Q: How does a small binder hold on to a surface where hydrophobic side chains lie among lysines and arginines, bordered by polar loops? The target is single-stranded DNA-binding protein from Gammaproteobacteria, and the binder is a 67-residue minibinder.

Target sequence: MYTNHINTVCVSGEVNKVIIRPEYDTIMLILDNKQEMDRNGKIEMVVSSIQVKIPQDLYDKEFKEIIRGDNLMISGCLVTDKVHSGELTVVRVQAQKLIHRAPKPIEGFGGSRFLTR

Starting binder: SNDIGSALVTHKVGDYEVVVFLEDNVIDLFAFDKNGKQSAKRVTDYDPKDVNVDFLKKLAEKFVATL

Co-folded model of the target and the binder:
């Protein structure tokens, strides 16, 4: 039995915030995804602030060194959380793996992180 | 990022950036100083009917005042 339905996403973006949440044994990552999309024949820049839940164990193993400005590629699944006494439902990414991390370079120089914290 | 529908409000207070999460029955506040150091506070004694962007920003301001 049963069925284990497919729920897999791959997302990339720039780290905005890494939020340590001791009460939940999870880290919340705010990841800014910026991409051009074709909307009815027009190319538009779409910016999405994606909330990524990272279990503390996974954070310590794979995500510990990430900082604001890093570009990440993450795989995981979509989950829903009820908030505001159940009146709101939010979709978040439950992280499973850090596929790739590229630190944000200094403009005019490659590979330096002097401009980020 | 000041959208209640995403359950997250961001507010800059002086040198701090504050992220306010609207959770199930609590509001969690996380303040980041200019060096990126995090402070946290959980608020539980509020009326859910009072919650809007301005209310959450006021909570952020009150939190920063204690730091």
């Amino acid at each position: 039995m049963y069925t284990n339905h497919i729920n897999t996403v791959c997302v990339s973006g720039e780290v905005n915030k890494v939020i340590i949440r001791p009460e939940y044994d999870t880290i919340m990552l705010i990841l800014d995804n910026k991409q051009e999309m074709d909307r009815n024949g027009k190319i538009e820049m779409v910016v999405s602030s994606i909330q990524v839940k990272i279990p503390q164990d996974l954070y310590d193993k794979e995500f510990k060194e990430i900082i604001r400005g890093d570009n990440l590629m993450i795989s995981g699944c979509l989950v829903t959380d009820k908030v505001h006494s159940g009146e709101l439902t939010v979709v978040r990414v439950q992280a499973q793996k850090l596929i790739h991390r590229a630190p944000k370079p200094i403009e005019g120089f490659g590979g330096s992180r002097f401009l980020t914290r | 990022s000041n959208d209640i529908g995403s359950a997250l409000v961001t507010h800059k207070v002086g040198d701090y950036e504050v992220v306010v999460f609207l959770e199930d029955n609590v509001i969690d506040l996380f303040a980041f100083d200019k060096n990126g150091k995090q402070s946290a506070k959980r608020v539980t004694d509020y009326d859910p009917k009072d919650v809007n962007v301005d209310f959450l920003k006021k909570l952020a301001e009150k939190f920063v005042a204690t730091l």

A: It has to cover the hydrophobic patches while leaving charged and polar groups with partners or access to water. At the start, the binder's strands meet target strand residues such as Lys17, Ile19 and Arg21, and its loops reach the target loop around His84. The structures and outcomes discussed here all come from computation, and none has been checked by experiment.

Q: What happens with isoleucine in place of Phe32, on the binder's third strand?

A: The variant ranks lower than the start. Phe32 lies against the target's Lys17 and Ile19, and a smaller, branched side chain may cover them less well than a flat ring. The variant has no reliably predicted arrangement, so its contacts are unknown.

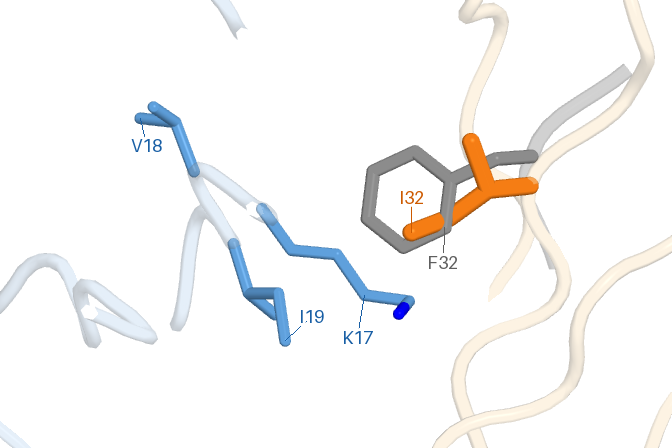
Isoleucine (orange) in place of binder Phe32 (gray), with target Lys17, Val18 and Ile19 in blue. In every panel, a dashed line is a polar contact in that particular model; only those that persist from model to model count as bonds in the text.

Q: And aspartate in place of Glu23, in the loop after the binder's second strand?

A: Predicted binding is much weaker. Binder Glu23 forms a salt bridge with target Arg21 and a backbone hydrogen bond with target His84, whereas the aspartate variant cannot be placed with confidence. The charge is the same and the side chain one carbon shorter, which suggests that reach matters.

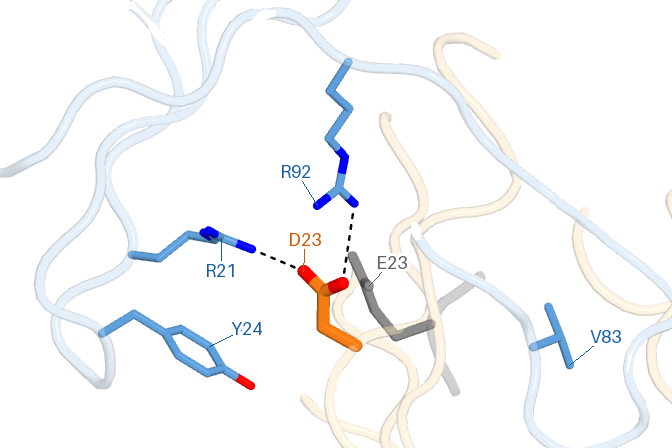
Aspartate in place of binder Glu23, with target Arg21, Tyr24, Val83 and Arg92.

Q: Next door in that loop, what about leucine in place of Asp24?

A: It comes out ahead in the prediction and becomes the current lead. Leucine keeps the backbone hydrogen bond to target Ser85 and trades aspartate's bond to the target's Gly86 backbone for packing against Lys82 and Ser85. Lysine's long hydrocarbon stem plausibly suits a nonpolar neighbour. Elsewhere, binder Asp28 gains a salt bridge with target Arg21, while binder Asn25 loses its hydrogen bond to target Ser85.

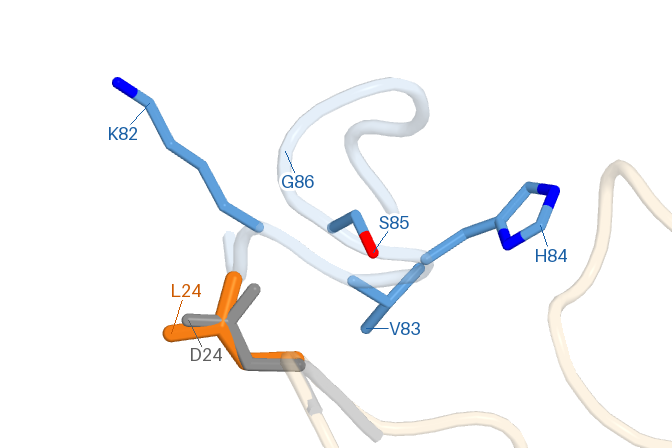
Leucine in place of binder Asp24, with the target stretch from Lys82 to Gly86.

Q: With Leu24 carried forward, how does histidine in place of binder Val51 fare?

A: It is predicted to bind more weakly than the current lead. This loop valine rests against target His84, and histidine keeps that contact and adds a hydrogen bond. However, the lead's salt bridges from binder Glu23, Asp28 and Arg42 to target Arg92, Arg21 and Glu23, respectively, disappear, which may outweigh the gain.

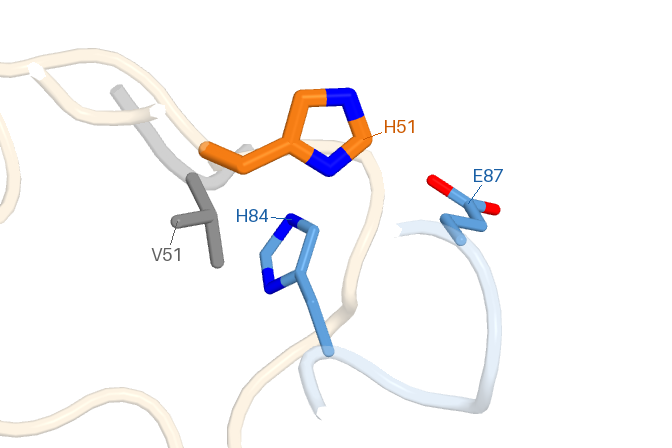
Histidine in place of binder Val51, with target His84 and Glu87.

Q: What does glutamine in place of Leu22 do on the binder's second strand?

A: That variant comes out behind in the prediction. Leucine's packing against target His84 gives way to a hydrogen bond. Binder Ile4 and Ala7 pick up contacts with target Leu88 and Val90, but binder Ser6 loses its backbone hydrogen bond to target Gln51. The histidine ring may be better served by leucine's nonpolar surface.

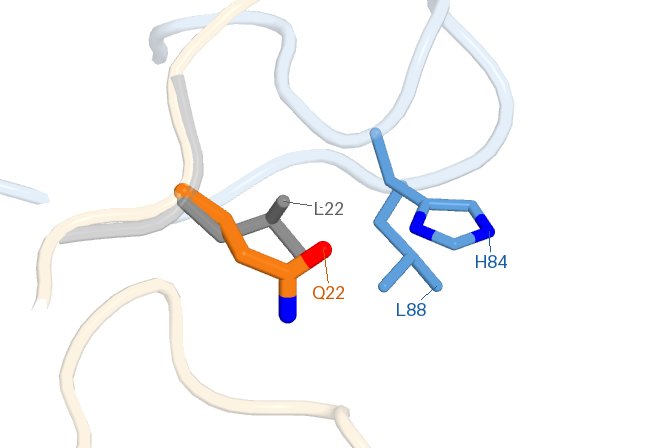
Glutamine in place of binder Leu22, with target His84 and Leu88.

Q: How about leucine in place of Pro48, in a binder loop?

A: The ranking is essentially unchanged, so proline stays. Proline only grazes target His84 and Ser85, while leucine settles against them. The salt bridges from binder Glu23 to target Arg92 and binder Arg42 to target Glu23 are lost, perhaps offsetting the added packing.

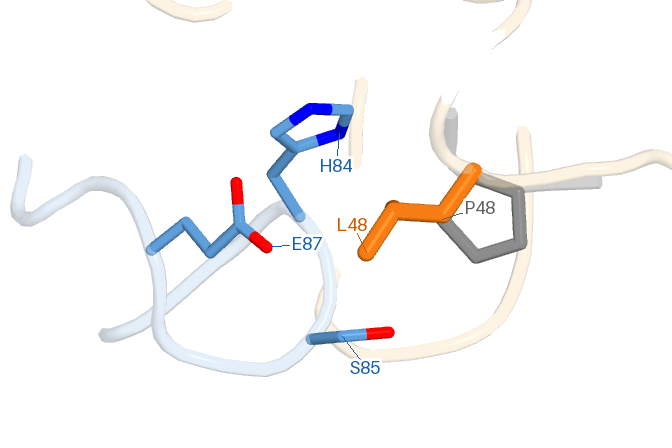
Leucine in place of binder Pro48, with target His84, Ser85 and Glu87.

Q: And valine in place of Ile4, near the binder's amino terminus?

A: Predicted binding is about the same, and the swap is not kept. Either side chain just brushes target Leu88, so trimming a carbon from this loop residue probably has little to disturb.

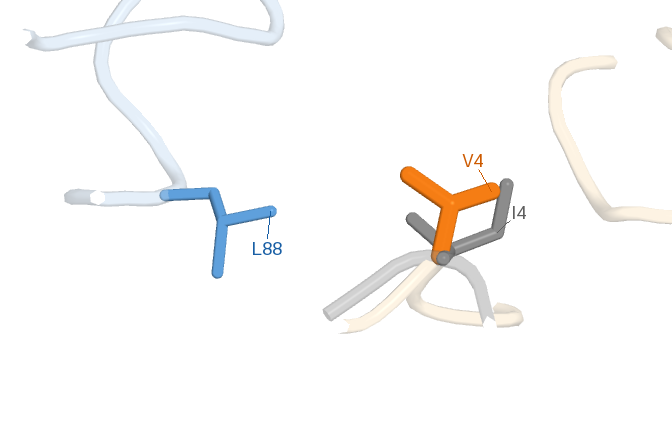
Valine in place of binder Ile4, with target Leu88.

Q: What comes of proline in place of the binder's Leu24?

A: It ranks far lower. The backbone hydrogen bond with target Ser85 survives, but the packing against target Lys82 and Ser85 goes. Binder Ala7 also leaves target Val83, and binder Glu23 and Asp28 lose their bridges to target Arg92 and Arg21. Proline restricts the backbone, so it may distort the loop as well as remove useful surface.

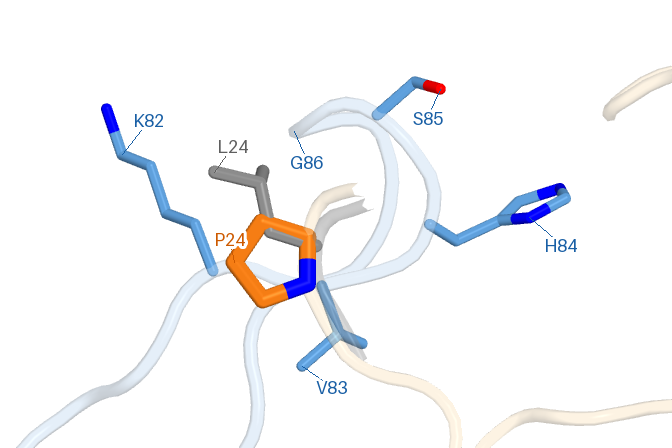
Proline in place of binder Leu24, with target residues Lys82 through Gly86.

Q: What about tryptophan in place of Gly5, in the binder's opening loop?

A: Predicted binding is weaker. Glycine scarcely meets target Val90, and tryptophan, for all its size, only skims target Leu88. Binder Ala7 gains contact with target Val90, but binder Ser6 loses its bond to target Gln51, and the bridges from binder Glu23 to target Arg92 and binder Asp28 to target Arg21 go too. The bulk seems to shift the loop without finding a pocket.

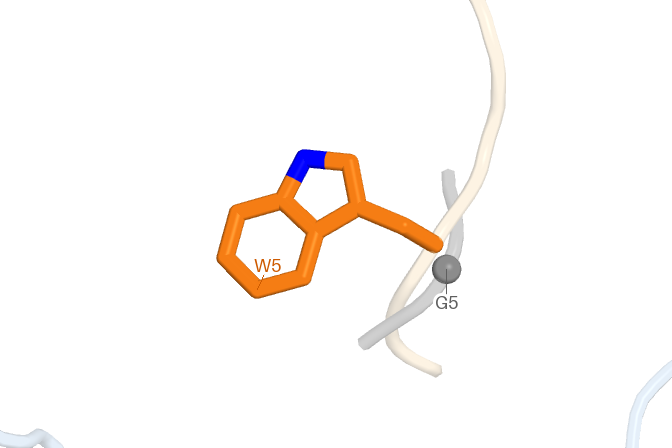
Tryptophan in place of binder Gly5, with no target residue near enough to be drawn.

Q: How does valine in place of binder Pro48 compare?

A: It ranks level with the current lead, which stays. Like leucine, valine makes fuller contact than proline with target His84 and Ser85, and the same salt bridges to target Arg92 and Glu23 are lost. Extra nonpolar contact from this position appears to bring no net benefit.

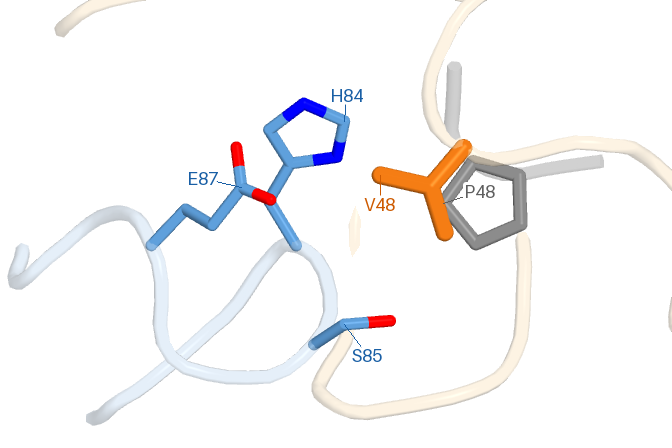
Valine in place of binder Pro48, with target His84, Ser85 and Glu87.

Q: And phenylalanine in place of binder Leu22?

A: This variant is predicted to bind far more weakly. Leucine sits against target His84, but with phenylalanine no trustworthy complex emerges. Together with the glutamine result, this suggests that the position needs the right size and shape as well as nonpolar character.

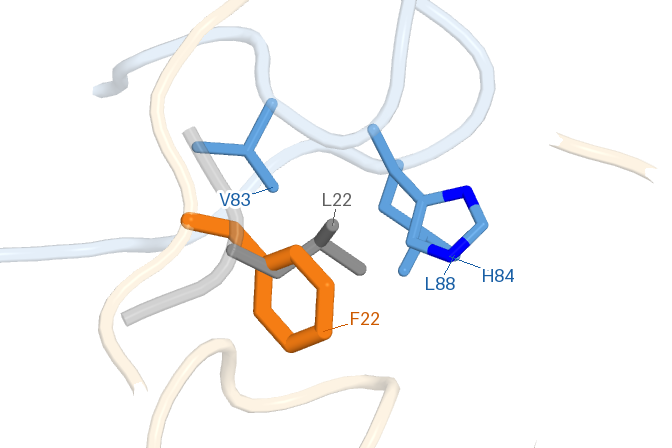
Phenylalanine in place of binder Leu22, with target Val83, His84 and Leu88.

Q: What happens with aspartate in place of Glu17, on the binder's second strand?

A: The prediction hardly moves, and glutamate is retained. Glutamate lies along target Lys17 and pairs with both that lysine and target Arg68. Aspartate keeps only the Lys17 salt bridge, and binder Arg42 loses its bridge to target Glu23. A negative charge near the lysine may be enough here.

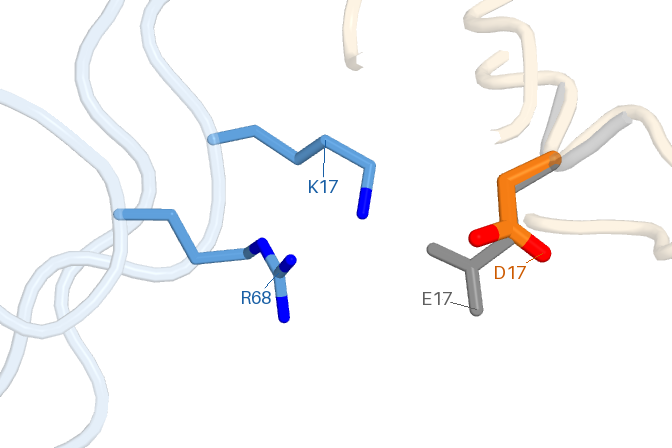
Aspartate in place of binder Glu17, with target Lys17 and Arg68.

Q: On the binder's fourth strand, what about phenylalanine in place of Gln38?

A: It comes out far behind in the prediction. Glutamine touches target Ile20 and hydrogen-bonds to its backbone, a bond that a phenyl ring cannot make. That loss or the added bulk could be responsible, but the variant's placement is too uncertain to tell.

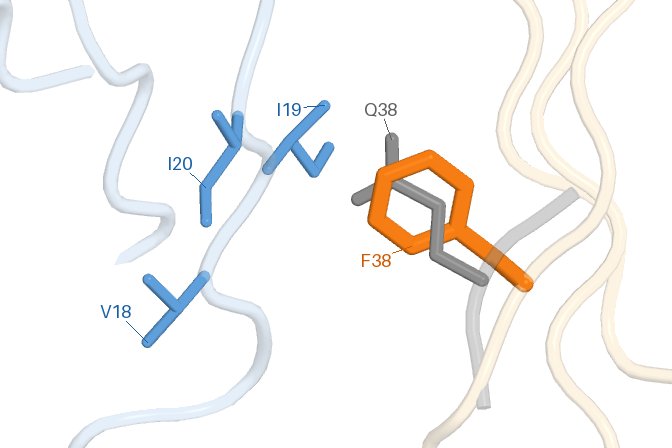
Phenylalanine in place of binder Gln38, with target Val18, Ile19 and Ile20.

Q: What does tyrosine in place of the binder's Glu23 do?

A: Predicted binding is far weaker, with no dependable structure for the complex. In the current lead, this glutamate pairs with target Arg21 and Arg92 while its backbone bonds to target His84. Tyrosine has length without the charge, and aspartate has charge without the length, so the site probably calls for both.

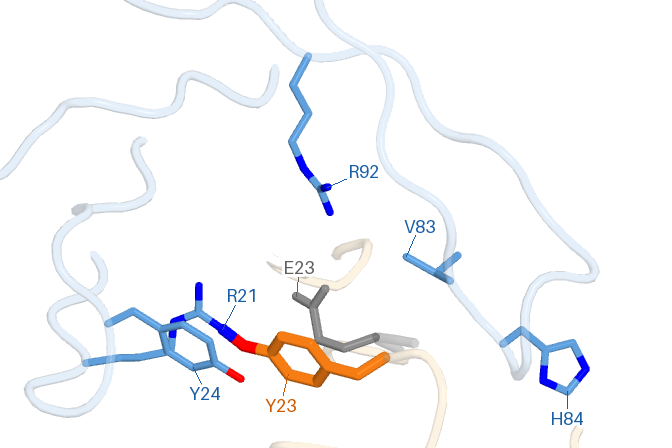
Tyrosine in place of binder Glu23, with target Arg21, Tyr24, His84 and Arg92.

Q: And tyrosine in place of the binder's Leu24?

A: The two rank about equally, so leucine remains. Tyrosine preserves the packing against target Lys82 and Ser85 and the backbone bond, and also reaches target Gly86, while binder Glu23 loses its bridge to target Arg92. The position seems to accept either an aliphatic or an aromatic side chain that can lie along the lysine.

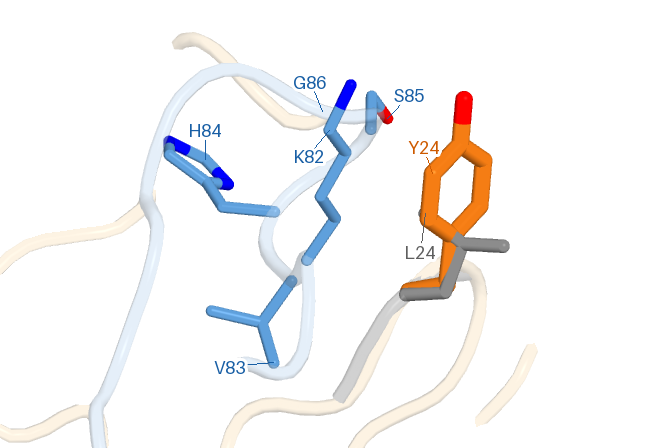
Tyrosine in place of binder Leu24, with the target segment from Lys82 to Gly86.

Q: How does methionine in place of Phe21 fare, on the binder's second strand?

A: It is predicted to bind much more tightly and becomes the current lead. Phenylalanine contacts target Ile19 and Met28, whereas methionine keeps only Met28. Binder Glu23 gains packing against target Tyr24 but loses its bridge to target Arg92, and binder Asp28 and Arg42 lose their salt bridges too. These contacts do not explain so large a gain. Possibly the flexible side chain fits where the rigid ring is cramped.

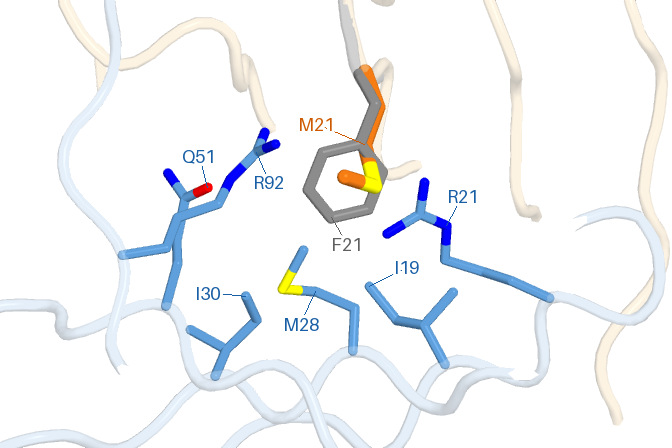
Methionine in place of binder Phe21, with target Ile19, Arg21, Met28 and Ile30.

Q: With Met21 and Leu24 both present, what about tyrosine in place of Phe30, on the binder's third strand?

A: It ranks higher and is kept. The ring still lies against target Ile19 and Arg21, and the new hydroxyl allows hydrogen bonds to target Arg21 and Glu23. Binder Asp28 regains its bridge to target Arg21 and bonds to target Tyr24, though it also comes near the like charge of target Glu23. The gain probably reflects adding polar partners without giving up packing.

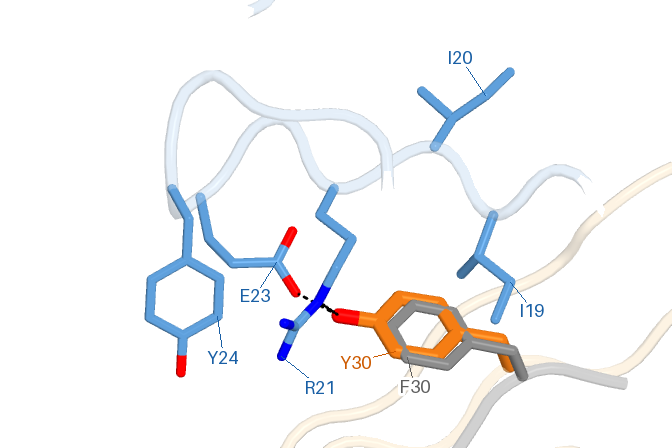
Tyrosine in place of binder Phe30, with target Ile19, Arg21, Glu23 and Tyr24.

Q: Which design ranks highest overall?

A: The one with methionine in place of Phe21, leucine in place of Asp24 and tyrosine in place of Phe30. It comes out far ahead of the start in the prediction. Its interface is modelled with confidence, and there Met21 touches target Arg21 as well as Met28.

Final binder: SNDIGSALVTHKVGDYEVVVMLELNVIDLYAFDKNGKQSAKRVTDYDPKDVNVDFLKKLAEKFVATL

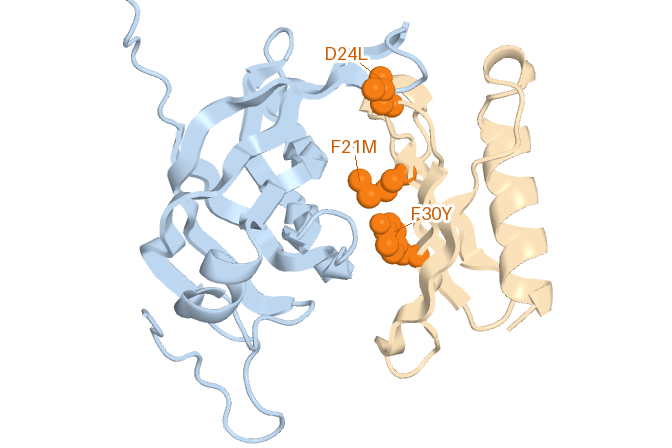
The whole final complex, with the target pale blue, the binder pale orange and the side chains that differ from the start as orange spheres.

Q: So what does this target want from a binder?

A: Along the target's strands, the predictions favor flexible methionine at binder position 21 against target Met28, and phenylalanine at 32 over target Lys17 and Ile19. They also favor side chains that combine packing with hydrogen bonding: tyrosine at 30 beside target Arg21, and glutamine at 38 beside target Ile20. Binder position 23 does best with glutamate's charge and reach toward target Arg21, while 17 accepts either acid.

Around the target's His84 loop, they favor leucine at binder position 22, valine at 51, and leucine or tyrosine at 24 to cover target Lys82 and Ser85. The nonpolar swaps at binder positions 4 and 48 make little difference.

The predictions argue against phenylalanine at 22 or 38, a shorter acid or tyrosine at 23, proline at 24, isoleucine at 32 and tryptophan at 5. They also disfavor polar replacements at 22 and 51, even when these add a hydrogen bond to target His84.